A nanobody against the SoFic-like C-terminal domain protein of Helicobacter pullorum

Our target is the adenylyltransferase SoFic-like C-terminal domain-containing protein from Helicobacter pullorum.

The target sequence: MHDDTIALITFYSIKKMLESLSNKDIKEAMNNYSETLKDNTKIYSKDLIDTLFAYPYTKIESLEKTLQITRQTSSKYLKICEELKLLECVNVQKKEILYQCKAF

The starting nanobody, numbered sequentially along the chain: QVQLVESGGGLVQPGGSLRLSCAASGSLDNLLTIGWYRQAPGEQRESVASMIDDDFITYADSVKGRFTISRDNAKNTVALQMNSLKPEDTAVYYCHALLLDDYGYENYWGQGTQVTVSS

Predicted structure:
Amino acid sequence: MHDDTIALITFYSIKKMLESLSNKDIKEAMNNYSETLKDNTKIYSKDLIDTLFAYPYTKIESLEKTLQITRQTSSKYLKICEELKLLECVNVQKKEILYQCKAF
Amino acid sequence: QVQLVESGGGLVQPGGSLRLSCAASGSLDNLLTIGWYRQAPGEQRESVASMIDDDFITYADSVKGRFTISRDNAKNTVALQMNSLKPEDTAVYYCHALLLDDYGYENYWGQGTQVTVSS
């Protein structure tokens, strides 16, 4: 199976899983993420949480664009979230780093 | 590009202390994470202490309160102070640096230093 095909199949499977989550489950996860970031970091913003939950995955450039921050700052935020067990890196193909909320 | 050299490992009795040091050379301009991993015989390599951008520090649960990571940017060194050592801390300890480039992460590892906690 081609590497691009494997990545697409993985993305589709994650998207299907997210579509099965209830709105209550998603809101509860967003509240938990928000409180964790507020309690343990200085990086919390509503836009950060909204970006993490907008799609099945988040790229470094996703935060760059939505939060208007540098690539270094975006990577810092995502790595902090990973260390707090809020995100996991699910696809580290050459030249692409993907994060997914562990609540998914 | 980046070289990491660990020192400070050795044999120590339970309850004792060791201080590991990692000297980094080369360019650290895009450093994202620096820290320590360890690997015991027959186990997977695991994170022990991690410092993100000099202001966010995490520890493995098994070492919290006993180990302290610190960094001296003037000397490009990172240290791990290991107190109240237990036999289960016996492992090879590796310095690790993660740098961000335009295309992803670049990992750099030291060669490791042995820590043995035994009577």

Every structure and every change in binding here is a computed prediction, with no measurement to confirm it.

We begin with D53S and L100N in the binder, and predicted affinity falls sharply. Originally, D53 forms a salt bridge with target K76, while L100 lies against target R71, Q72 and S75. This candidate has no reliable pose, but giving up both a charge pair and a hydrophobic side chain plausibly costs too much.

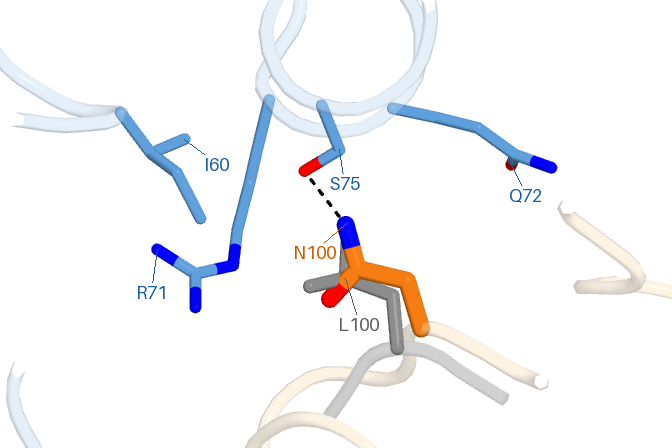
L100N beside target I60, R71, Q72 and S75, with the old side chain gray, the new one orange and target residues blue. Dashes in these pictures mark polar contacts in a single prediction; only those that persist from model to model count as bonds in the text.

What D101E and G104R do to predicted binding is strengthen it. E101 loses the backbone hydrogen bond to target R71, and R104 only grazes target K95 and I97. The gains lie elsewhere: binder D102 forms a salt bridge with R71, and binder Y103 and F56 reach target I60 and E83, respectively. Perhaps the CDR3 loop settles differently. This becomes the working design.

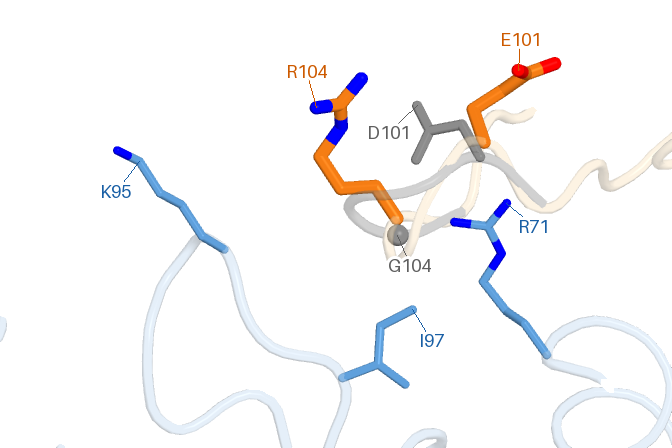
G104R and D101E with target R71, K95 and I97.

The candidate with N30Y and T33Y has an estimated affinity far below that of the working design. In CDR1, N30 makes a backbone hydrogen bond to target Q72, and T33 just brushes target K79. Two added rings might crowd the loop, but without a trustworthy pose we cannot blame either one.

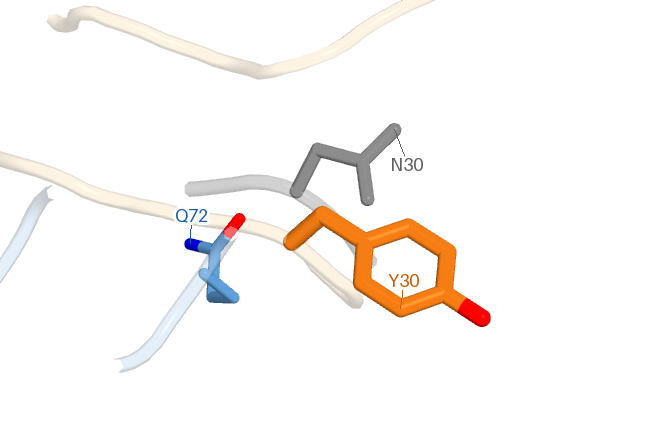
N30Y near target Q72, with the variant laid onto the earlier design's pose.

For N30R with Y103H, the prediction is a major setback. Besides changing the residue at target Q72, we remove a tyrosine that rests on target I60, E61, E64 and R71 and hydrogen-bonds to E64. No dependable pose emerges. Histidine may be too short for that role, and arginine may be unwelcome near a lysine-rich helix.

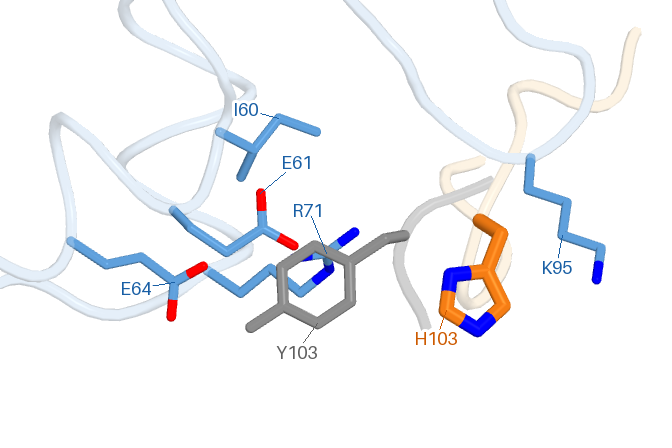
Y103H with target I60, E61, E64, R71 and K95.

With F56Y and L100M, expected affinity drops steeply. Binder F56 sits against target I80, E83 and L84, and L100 at this stage touches target R71. Both mutations look conservative, yet the binder cannot be placed with confidence. An added hydroxyl may suit that largely greasy patch poorly, or flexible methionine may fit less well than leucine.

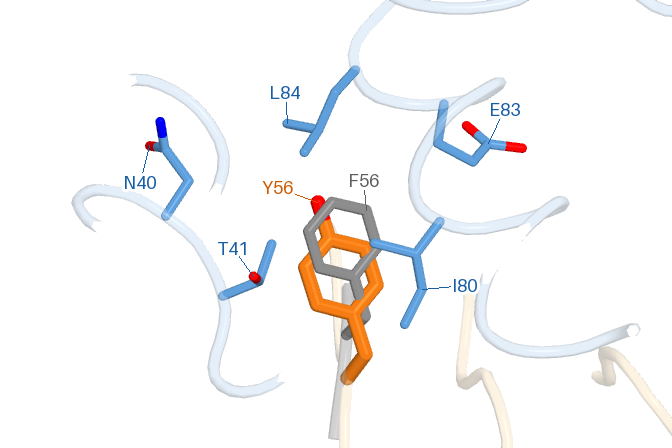
F56Y with target N40, T41, I80, E83 and L84.

N30Y and L98E together tighten predicted binding. Y30 trades the backbone hydrogen bond for packing against target Q72. Where L98 merely leaned on target K79, E98 forms a salt bridge with it, and binder Y105 now touches that lysine too. Pairing the charge is a likely benefit, though we cannot divide the credit. We carry both mutations forward.

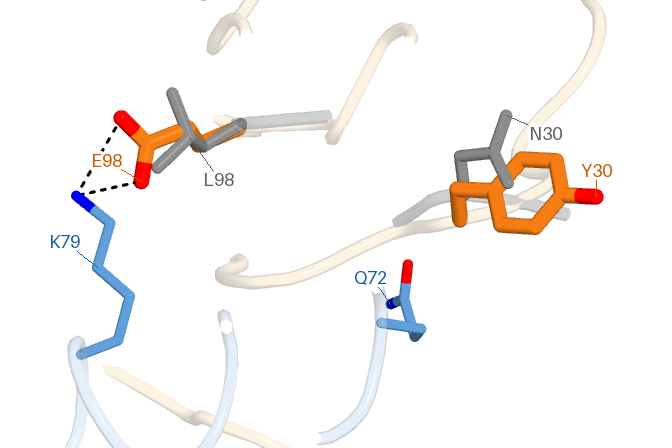
N30Y and L98E with target Q72 and K79.

The T33Y and Y105L candidate is estimated to bind more weakly than the working design. Y33 gains contact with target K79, and binder D55 picks up a salt bridge to target K42. But Y105 touched target I60, K79, I97 and Y99, with a hydrogen bond to Y99, and leucine keeps only I97. Either that loss or the extra bulk at binder position 33 could be responsible.

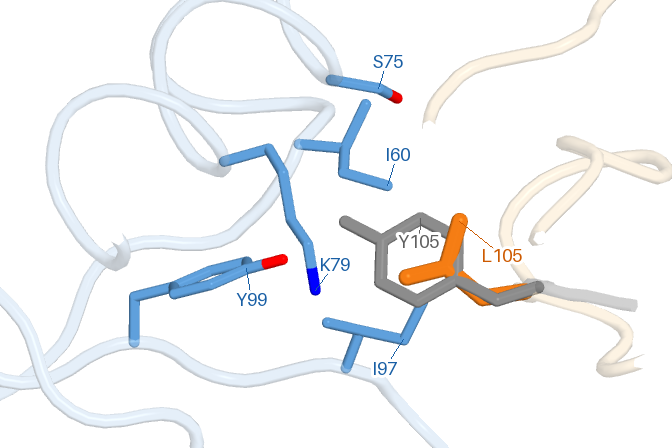
Y105L with target I60, S75, K79, I97 and Y99.

Our summary for E98L with Y105F is a large predicted loss. Leucine cannot make the salt bridge to target K79, and phenylalanine lacks the hydroxyl for bonding to target Y99. We get no convincing pose, although the result fits the idea that the acid at binder position 98 matters.

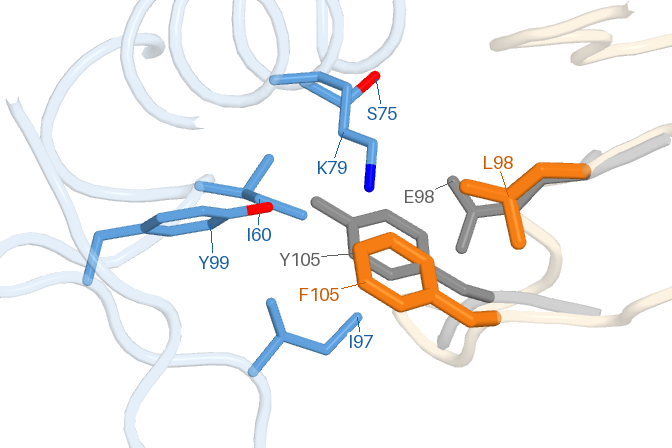
Y105F and E98L with target I60, S75, K79, I97 and Y99.

With I34V and R104G, computed affinity falls. Neither residue at binder position 34 makes steady target contact. R104 had come to rest against target K95, whereas glycine only skims target I97. Nearby contacts reshuffle: binder Y30 and L31 let go of target Q72 as D29 bonds to it, and binder L100 moves from target S75 to I60. A smaller core residue or a floppier CDR3 might explain this.

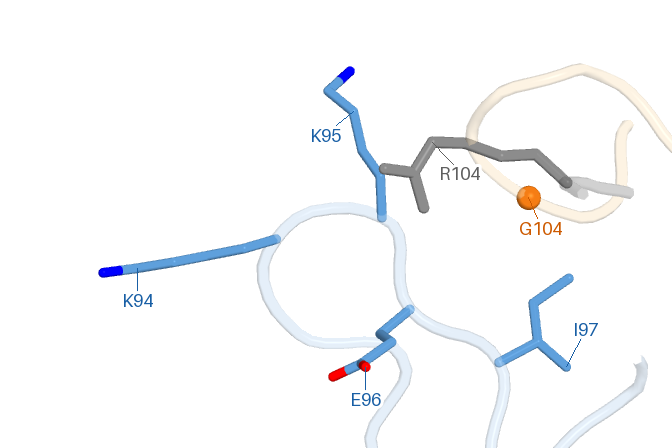
R104G with target K94, K95, E96 and I97.

R104G combined with Y105D weakens predicted binding severely, and no credible pose remains. We remove the arginine that lies on target K95 and put a short acid where tyrosine covered target I60 and I97. A charge probably suits those hydrophobic side chains badly, though the glycine may contribute too.

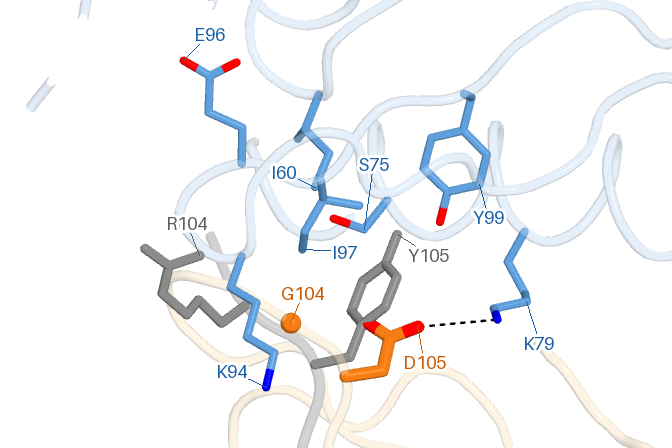
Y105D and R104G with target I60, S75, K79, K94, E96, I97 and Y99.

For S50R with Y105W, estimated affinity is much lower than the working design's. S50 hardly reaches target E83. Arginine makes a salt bridge there, but also brings positive charge close to target K79. W105 contacts target S75, K79 and I97 without the bond to Y99, and binder Y103 loses its packing on target E64. Repulsion and bulk may outweigh the new charge pair.

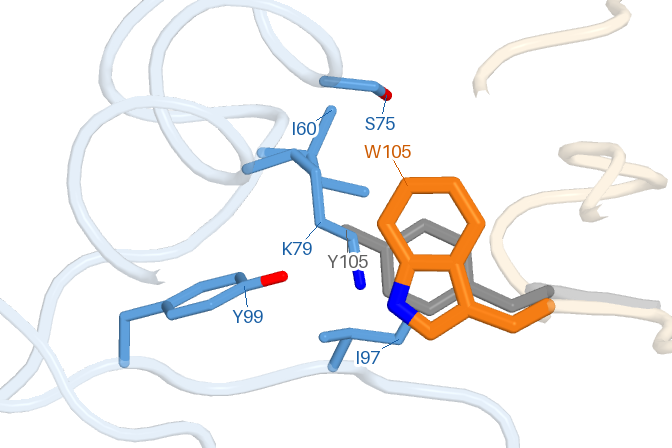
Y105W with target I60, S75, K79, I97 and Y99.

The verdict on I34M with Y105L is a predicted improvement. Again L105 keeps only target I97, and M34, like isoleucine, has no steady target contact. Binder D29 replaces D102 as the salt-bridge partner of target R71, and target Q72 gains packing from binder L100 while losing its bond to binder L31. These contacts do not readily explain the gain; methionine may reposition CDR1 from within. Evidently the bond to target Y99 is dispensable here. This is our new working design.

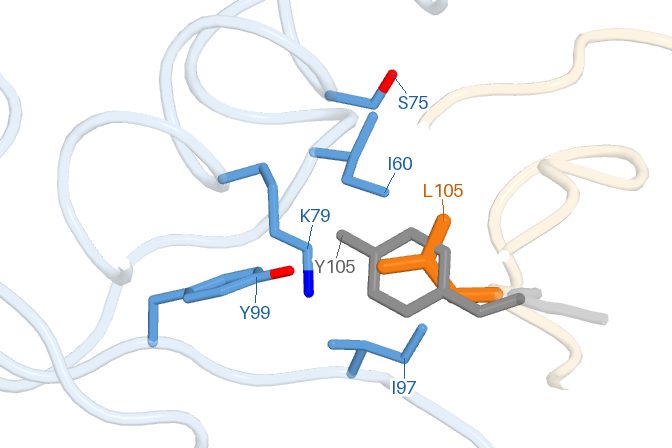
Y105L with target I60, S75, K79, I97 and Y99.

With D55W and Y103H, modelled affinity falls a long way. W55 spreads over target T41, K42, I43 and I80 but gives up the salt bridge to K76. H103 touches target K95, leaving the tyrosine's site around I60 and E64. Binder D29 also loses target R71, and binder L32 loses K76 and K79. The tryptophan's added surface apparently cannot compensate.

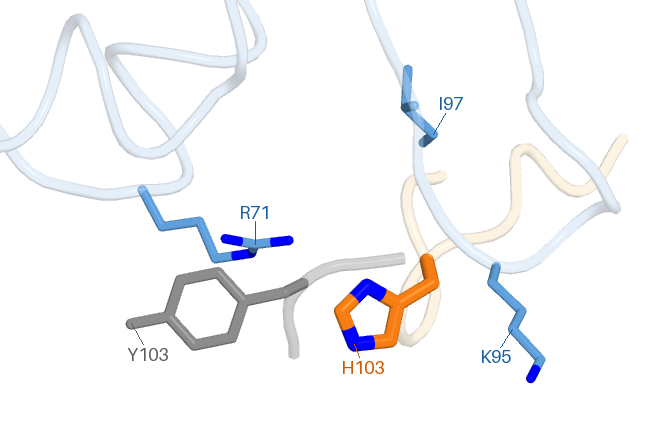
Y103H with target R71, K95 and I97, the old binder laid onto the new pose.

What D29F and Y103N do to expected binding is weaken it greatly. Phenylalanine cannot pair with target R71 as D29 does, and asparagine is probably too small to span target I60 and E64. The pose is too uncertain to give us new contacts.

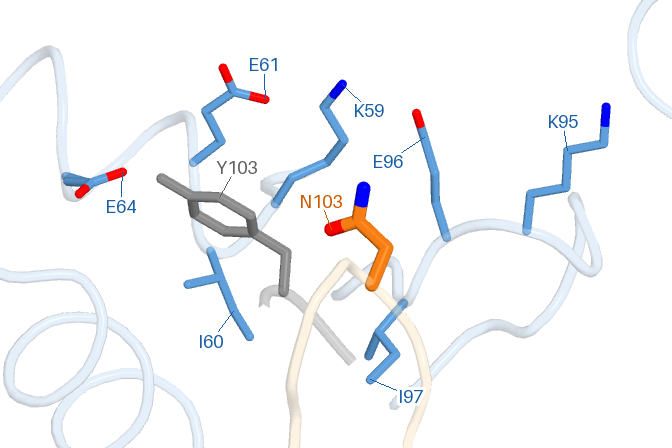
Y103N with target K59, I60, E61, E64, K95, E96 and I97, the variant laid onto the earlier design's pose.

The I52W and Y103S candidate is estimated to bind far less well than the working design, also without a reliable pose. Binder I52 nestles against target K79, I80 and E83, where tryptophan may not fit. Serine, meanwhile, offers a hydroxyl without the ring that carries it out to target E64.

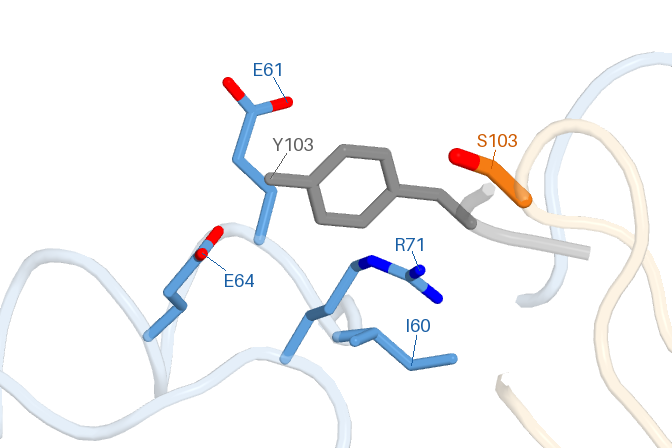
Y103S with target I60, E61, E64 and R71, the variant laid onto the earlier design's pose.

T58N with L100R amounts to a heavy predicted setback. N58 keeps the hydrogen bond to target E83 but loses threonine's packing. R100 leaves target R71, Q72 and S75 to bond with E82 and Y99, putting positive charge near K79. The binder shifts, and its D29, Y30 and I52 each lose a contact. The new bonds seem to come at the expense of the overall fit.

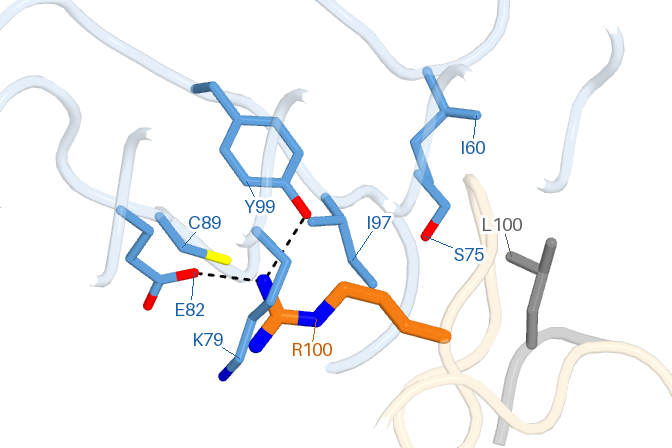
L100R with target I60, S75, K79, E82, C89, I97 and Y99.

The best design overall therefore carries N30Y, I34M, L98E, D101E, G104R and Y105L. It is predicted to bind far better than the starting nanobody, with moderate confidence in the interface.

Its sequence: QVQLVESGGGLVQPGGSLRLSCAASGSLDYLLTMGWYRQAPGEQRESVASMIDDDFITYADSVKGRFTISRDNAKNTVALQMNSLKPEDTAVYYCHAELLEDYRLENYWGQGTQVTVSS

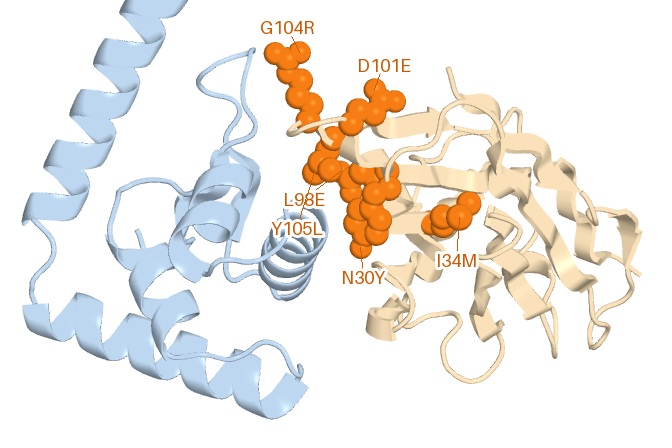
The whole final complex, with the target pale blue, the binder pale orange and side chains that differ from the start as orange spheres.

So what does this target want? Because mutations came in pairs, each preference is an inference. The predictions favor acids facing the target's basic helix: binder D29 at R71, D53 and D55 at K76, and E98 at K79. They favor hydrophobic packing along that same helix, from binder L32, I52, F56 and L100, with binder Y30 against target Q72 and binder T58 hydrogen-bonded to target E83.

In CDR3, they favor tyrosine at 103, covering target I60 and bonding to E64; every candidate replacing it fares much worse. Arginine at binder position 104 is preferred to glycine, and leucine against target I97 suffices at 105 when accompanied by M34.

The predictions discourage positive charge near target K79, even when it brings a salt bridge, and discourage trading the binder's paired acids for aromatic surface. They also argue against replacing binder L100, adding bulk at binder positions 33 or 52, and putting an acid or tryptophan at 105.